The starting design is a 63-residue minibinder that lays two helices against AseR, an HTH-type transcriptional repressor from Clostridia.

Target sequence: MEQYYEVLKTLSDESRFKIITILLKQDLCVGGLAKQLDISKPAVSQHLQTLRKMGLVTGEKRGYFTHYIVNRALLTQVGEKLIEIASKQPDQGCLREKTGECSCQCQCTSNK

Starting design: PRKKLKKIVKKLLSIANDTLDEVIAEKNASEDDDGGAGDAIDRAIDWLSSFIDALEALLEKLN

Backbone model:
């Protein structure tokens, strides 16, 4: 499973992305998030559940309310993974030089 | 597959750029007279900028 892909897919929702951005600035409960996003509390709660499944947020009880905290380490790891993927050379266009199995793994080491 | 990843990256870039603009506007609207929009807004801007840079780099590879 491509964990980074599932994280990106999860963040590709406008409301969930904004929730993450808000939590980067301050820990909030469902009510606080709903107020800032101007959407219903049930909608926020549903988004938070999705984010929690991915490990992007955690809940911490602070008295009567649960506050949500963003997982900064995971966000950093995903960003680093994206850069890693972007930095890799394409496998190559030198499949033409492969011996016998030119459509698979036989890689040319040098030329493009 | 690669096409699905590309679509997600494009969507994320759109959302992230809009969000960055909003956070910058929030910082400016908070009267940054040092009453302290604060490091929290700046950290959000930093993360958004880095994430956008990473997404742009990945999109370029996927094109």
């Amino acid at each position: 499973m491509e964990q980074y892909y599932e994280v990106l897919k999860t963040l590709s929702d406008e409301s969930r992305f904004k929730i993450i951005t808000i939590l980067l600035k301050q820990d909030l409960c469902v009510g606080g998030l709903a107020k800032q996003l101007d959407i219903s509390k049930p909608a926020v709660s549903q988004h938070l559940q999705t984010l929690r499944k991915m490990g992007l947020v955690t809940g911490e009880k602070r008295g009567y309310f649960t506050h949500y905290i963003v997982n900064r380490a995971l966000l950093t790891q995903v960003g680093e993974k994206l850069i890693e993927i972007a930095s890799k050379q394409p496998d190559q266009g030198c499949l033409r030089e492969k011996t016998g199995e030119c459509s698979c793994q036989c890689q040319c080491t040098s030329n493009k | 597959p690669r096409k699905k990843l590309k679509k997600i990256v494009k969507k994320l870039l759109s959302i992230a750029n809009d969000t960055l603009d909003e956070v910058i506007a929030e910082k400016n609207a908070s009267e940054d007279d040092d009453g302290g929009a604060g490091d929290a807004i700046d950290r959000a801007i930093d993360w958004l900028s880095s994430f956008i840079d990473a997404l742009e780099a990945l999109l370029e590879k996927l094109n």

The binder's first helix runs from target Y5 to target K25, with binder L12 and I15 resting against target S12 and F17 along the way. On the second helix, binder W47 nestles among target F17, I20, L24 and L75, while binder A54 meets target L82 and I83.

All structures and changes in binding described here are computed predictions, not measurements. Each trial makes substitutions in the working design, the best binder so far.

## Trial 1: Positions 40 and 41

Problem: Could A to W at position 40 and I to R at position 41 give the binder a tighter hold?

Solution: No, the predicted hold is far looser. Binder A40, on the second helix, leans on target K25, which binder I41 only grazes. Afterward, the binder cannot be placed reliably. Tryptophan may crowd the site, or arginine may repel the lysine. The starting design stays.

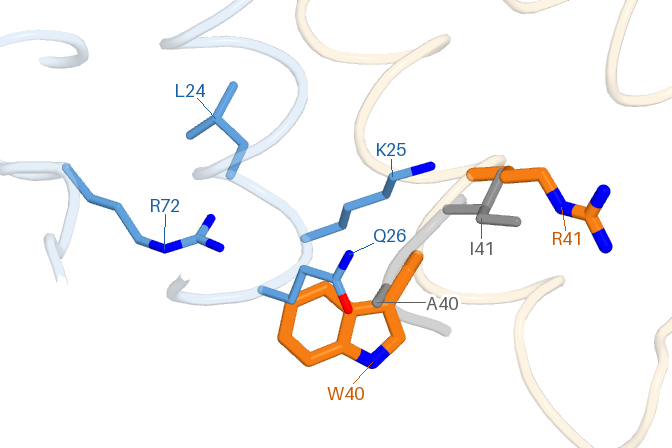
A to W at position 40 and I to R at position 41, with old side chains gray, new ones orange, and target L24, K25, Q26 and R72 blue. Here and below, any dashes link polar atoms that lie close in one sampled model; the text counts only contacts that most of the models share.

## Trial 2: Positions 8, 9, 44 and 57

Problem: True or false: I to T at position 8, V to I at position 9, A to I at position 44 and A to E at position 57 together weaken binding.

Solution: True, predicted binding is far weaker, so none is kept. Binder I8 touches target Y5, L8 and K9, and binder A44 meets target K25; the other two have little or no contact. The variant has no dependable bound structure, leaving the cause unclear.

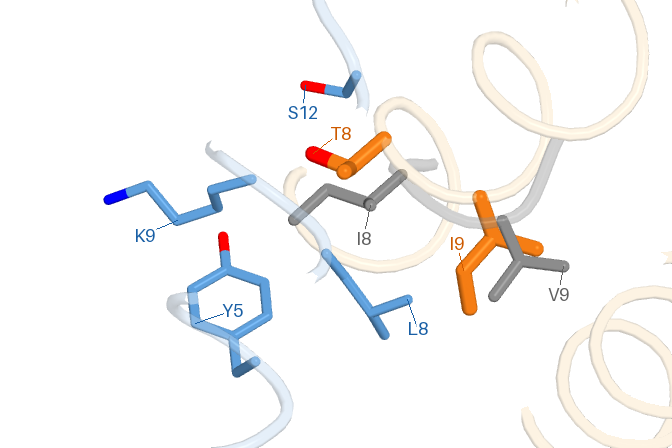
I to T at position 8 and V to I at position 9, with target Y5, L8, K9 and S12.

## Trial 3: Positions 11 and 16

Problem: Predict the direction in which K to Y at position 11 and A to M at position 16 shift affinity.

Solution: Downward; predicted affinity drops sharply, and the pair is discarded. On the first helix, binder K11 hydrogen-bonds to the backbone of target S12, and binder A16 touches target F17. No trustworthy arrangement emerges afterward. Losing the lysine's bond or crowding the target's ring could be responsible.

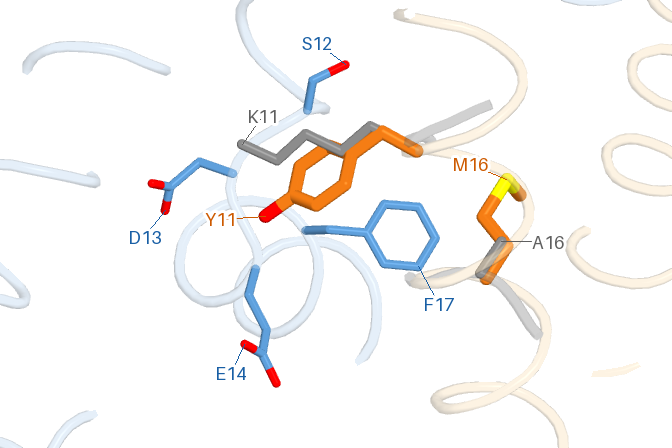
K to Y at position 11 and A to M at position 16, with target S12, D13, E14 and F17.

## Trial 4: Position 12

Problem: What does L to Y at position 12 do to binding?

Solution: It greatly weakens predicted binding. Binder L12 sits among target L8, L11, S12 and F17, whereas the tyrosine variant finds no convincing fit. This mostly nonpolar patch probably cannot accommodate a larger ring with a polar hydroxyl. Leucine stays.

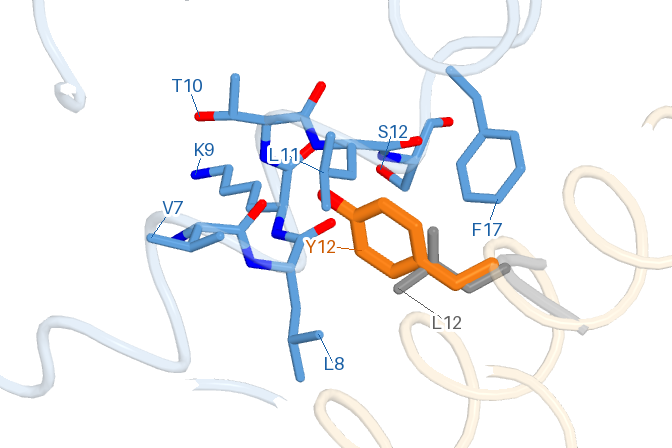
L to Y at position 12, overlaid on the earlier pose, with target L8, L11, S12 and F17.

## Trial 5: Positions 54 and 57

Problem: Could A to W at both positions 54 and 57 tighten the hold?

Solution: No, the modelled hold is far looser. Binder A54 lies against target L82 and I83, and binder A57 brushes target A86. With the tryptophans, placement becomes uncertain, plausibly because their bulk holds the helices apart. Both alanines remain.

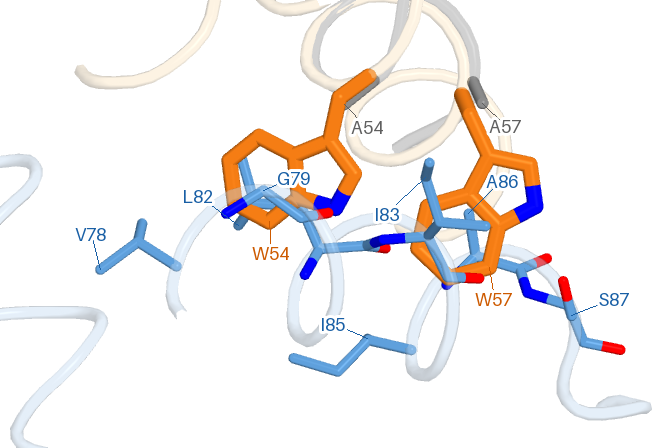
A to W at positions 54 and 57, overlaid on the earlier pose, with target G79, L82, I83 and A86.

## Trial 6: Positions 5 and 16

Problem: True or false: L to F at position 5 with A to M at position 16 makes a weaker binder.

Solution: True, it is predicted to be far weaker and is set aside. Binder F5 keeps leucine's contact with target Y5 and adds target Y4 and L8. Binder M16 still touches target F17, but binder F51 leaves that ring for target V78 and G79, and binder E22 loses its salt bridge to target K18. Added bulk may shift the whole interface.

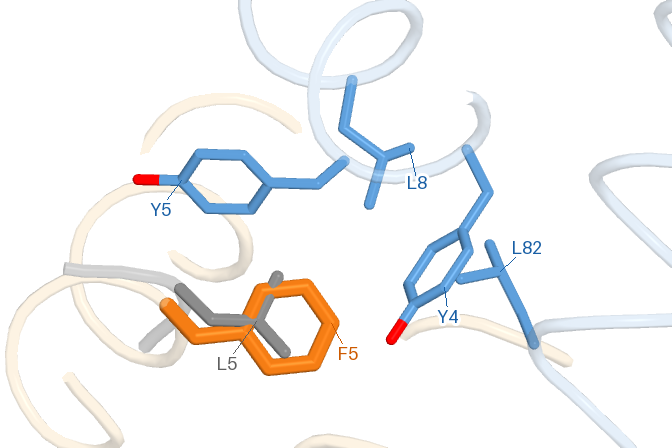
L to F at position 5, with target Y4, Y5, L8 and L82.

## Trial 7: Positions 20 and 54

Problem: Which way do L to W at position 20 and A to V at position 54 move affinity?

Solution: Downward; computed affinity drops, and neither is kept. Binder position 20 has no lasting target contact either way, and binder V54 meets target L82 and I83 as alanine does. Peripheral contacts appear, but binder W47 loses target I20 and binder L55 loses target L82. Branched valine may nudge the second helix outward.

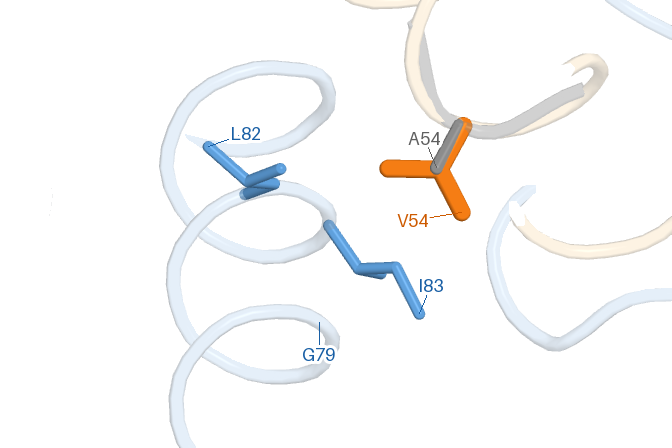
A to V at position 54, with the old binder overlaid on the new pose beside target G79, L82 and I83.

## Trial 8: Position 44

Problem: What does A to V at position 44 do to binding?

Solution: Nothing notable; predicted binding holds steady. Valine retains alanine's contact with target K25 and also reaches target L24. There seems to be room here, but filling it brings no clear benefit, so the working design is unchanged.

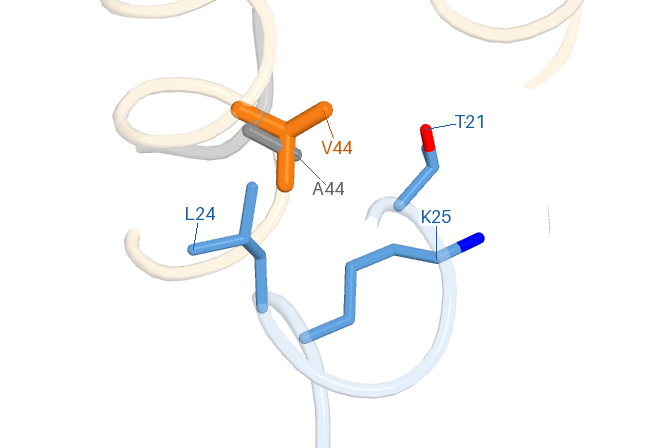
A to V at position 44, with target T21, L24 and K25.

## Trial 9: Positions 1, 8, 23 and 44

Problem: Could P to S at position 1, I to T at position 8, V to A at position 23 and A to V at position 44 give a tighter hold?

Solution: Yes, a tighter hold is predicted, and all four enter the working design. Binder position 1 stays off the interface. Binder T8 keeps target L8 but releases target Y5 and K9. Binder position 23 stops grazing target T21, which binder V44 now touches alongside target K25. Binder R43 gains hydrogen bonds to the backbone of target L24 and K25. Smaller side chains may let the helices settle differently, though no single substitution can be credited.

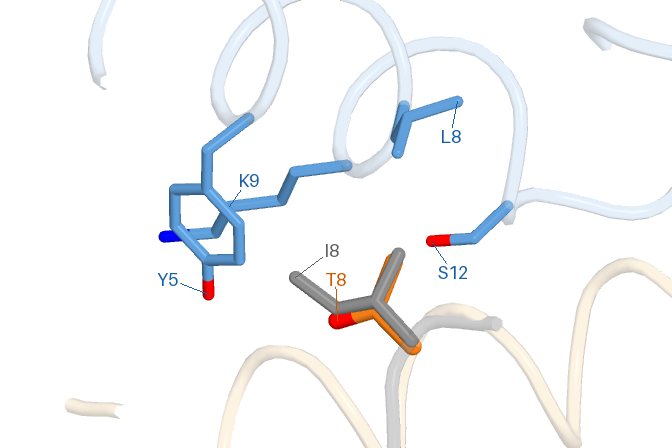
I to T at position 8, with target Y5, L8, K9 and S12.

## Trial 10: Position 16

Problem: True or false: A to G at position 16 makes a weaker binder.

Solution: False; predicted binding barely shifts. Alanine's methyl rests on target F17, while glycine hardly reaches it, suggesting that this contact contributes little. The working design keeps alanine.

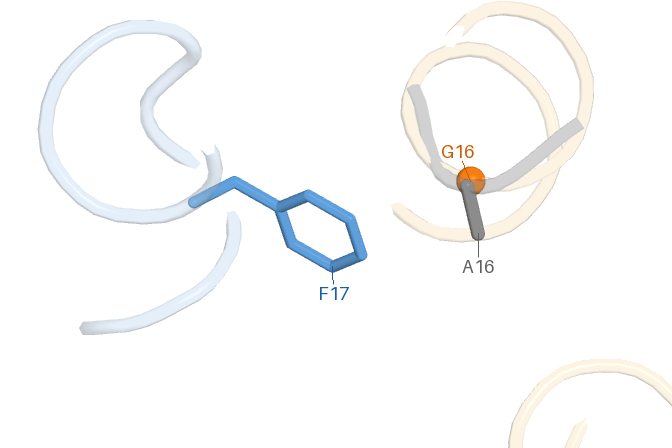
A to G at position 16, with target F17.

## Trial 11: Positions 26 and 54

Problem: Predict how E to Y at position 26 and A to T at position 54 shift affinity.

Solution: Downward; expected affinity falls steeply, and the pair is dropped. Neutral tyrosine cannot keep binder E26's salt bridge to target K25 and merely skims that lysine. Binder T54 retains target L82 and I83 but loses alanine's contact with target G79. Binder R43's backbone bonds also vanish. Both lost charge pairing and added bulk may contribute.

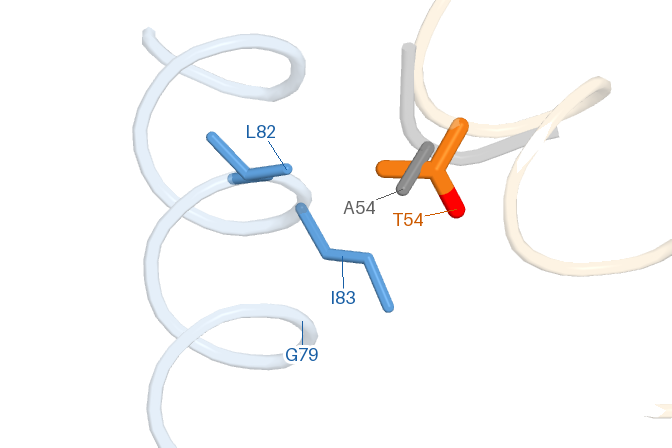
A to T at position 54, with target G79, L82 and I83.

## Trial 12: Positions 37 and 46

Problem: What do A to I at position 37 and D to N at position 46 do to binding?

Solution: They strengthen predicted binding, and both are carried forward. Neither of these second-helix positions consistently touches the target before or after, so contacts do not explain the gain.

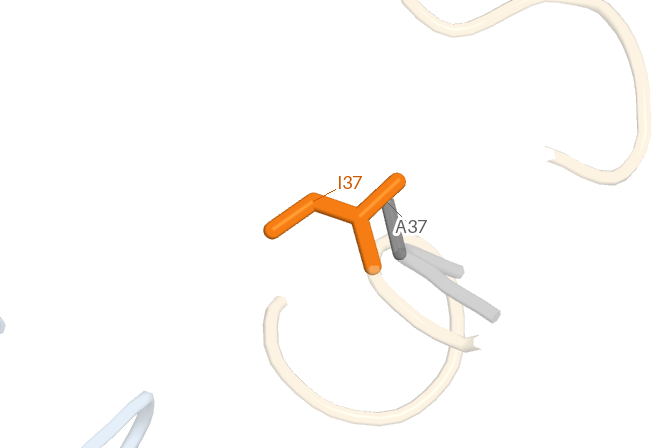
A to I at position 37, with no target residue close enough to draw.

## Trial 13: Position 61

Problem: Could K to R at position 61 tighten the binder's hold?

Solution: No, the computed hold stays similar, and lysine remains. Arginine preserves the contact with target A86 and hydrogen-bonds to the backbone of target I85 and K88. At this edge of the interface, competition from water may leave such bonds worth little.

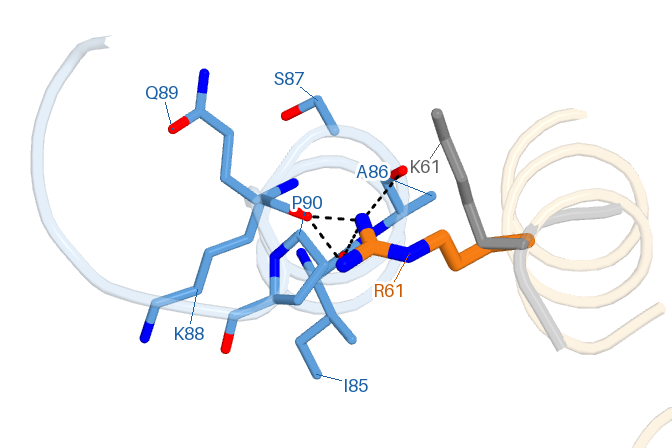
K to R at position 61, with target I85, A86 and K88.

## Trial 14: Positions 5, 40, 51 and 53

Problem: True or false: L to Y at position 5, A to L at position 40, F to Y at position 51 and D to E at position 53 weaken binding.

Solution: True, modelled binding is far weaker, and none is kept. Binder position 5 keeps target Y5 but loses target M1, binder L40 still meets target K25, and binder position 53 stops brushing target I83. Binder Y51 retains target L8 and F17 and adds target L82, perhaps burying its hydroxyl unfavorably. Binder R43, W47 and A54 also lose some contact, and the cause cannot be isolated.

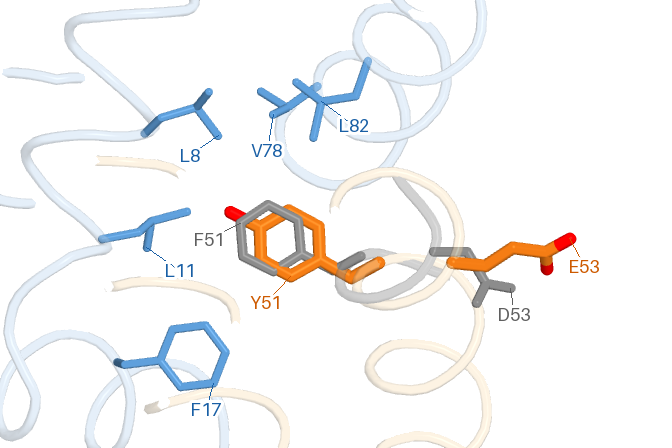
F to Y at position 51 and D to E at position 53, with target L8, L11, F17, V78 and L82.

## Trial 15: Position 47

Problem: In which direction does W to F at position 47 shift affinity?

Solution: Downward; predicted affinity drops sharply. Binder W47 spans target F17, I20, L24 and L75, while phenylalanine reaches only target L24 and L75. The smaller ring probably leaves this hydrophobic hollow underfilled. Tryptophan stays.

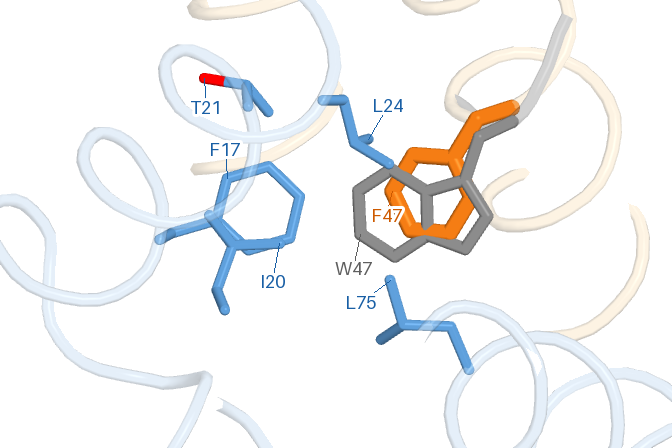
W to F at position 47, with target F17, I20, T21, L24 and L75.

## Trial 16: Position 30

Problem: What does S to L at position 30 do to binding?

Solution: It strengthens computed binding, and leucine joins the working design. Neither side chain at this loop position maintains contact with the target, so the interface offers no explanation.

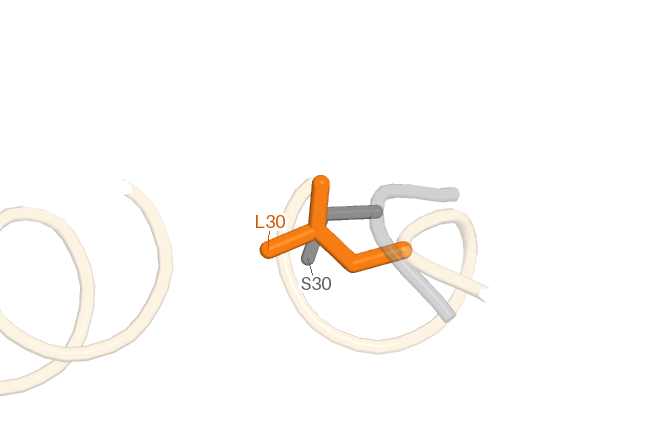
S to L at position 30, with no target residue near enough to show.

## Trial 17: Positions 5, 12, 16 and 43

Problem: Could L to M at position 5, L to V at position 12, A to L at position 16 and R to K at position 43 give a tighter hold?

Solution: No, the expected hold is far looser, and the set is discarded. Beforehand, binder L5 touches target Y5, binder L12 and A16 share target F17, and binder R43 bonds to the backbone of target L24 and K25. The variant cannot be positioned with confidence. Valine may underfill its site, leucine may crowd the ring, or lysine may miss arginine's bonds.

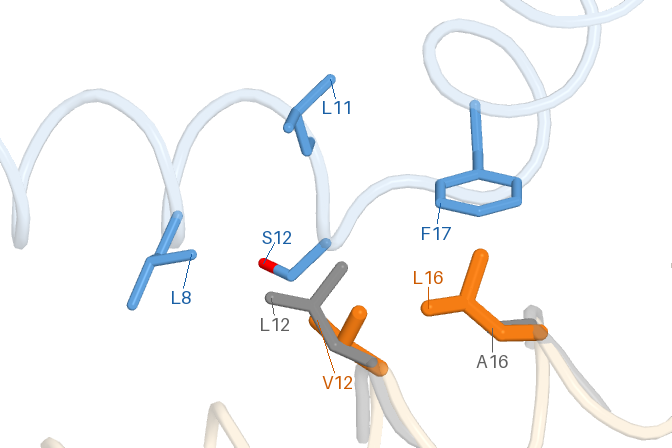
L to V at position 12 and A to L at position 16, overlaid on the earlier pose, with target L8, L11, S12 and F17.

## What AseR wants from a binder

The best design is the working design from trial 16, which combines the substitutions of trials 9, 12 and 16. It has a confidently modelled interface and is predicted to bind far better than the start.

Final design: SRKKLKKTVKKLLSIANDTLDEAIAEKNALEDDDGGIGDAIDRVINWLSSFIDALEALLEKLN

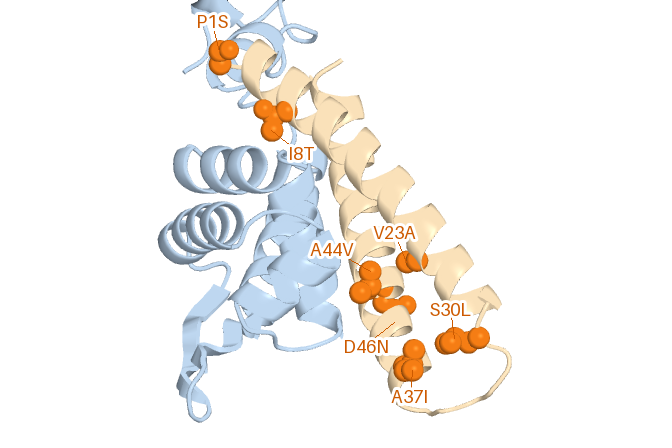
The whole final complex, with the target pale blue, the binder pale orange and side chains that differ from the start as orange spheres.

The predictions favor a closely fitted nonpolar core around target L8 and F17. Single substitutions support leucine over tyrosine at binder position 12 and tryptophan over phenylalanine at position 47. Binder I15, T19, L48 and F51 complete that surface. Around it, the favored design keeps binder K11 and R43 bonded to target backbone and binder E26 paired with target K25, although none is tested alone.

The predictions also favor alanine at binder positions 16, 40 and 54, with glycine tolerated at 16 and valine at 44. Every variant that enlarges 16, 40 or 54 fares worse, always alongside other substitutions, so avoiding bulk there is a reasonable inference. Extra contacts alone do not ensure better predicted binding, and positions away from the target can improve it while the core stays intact.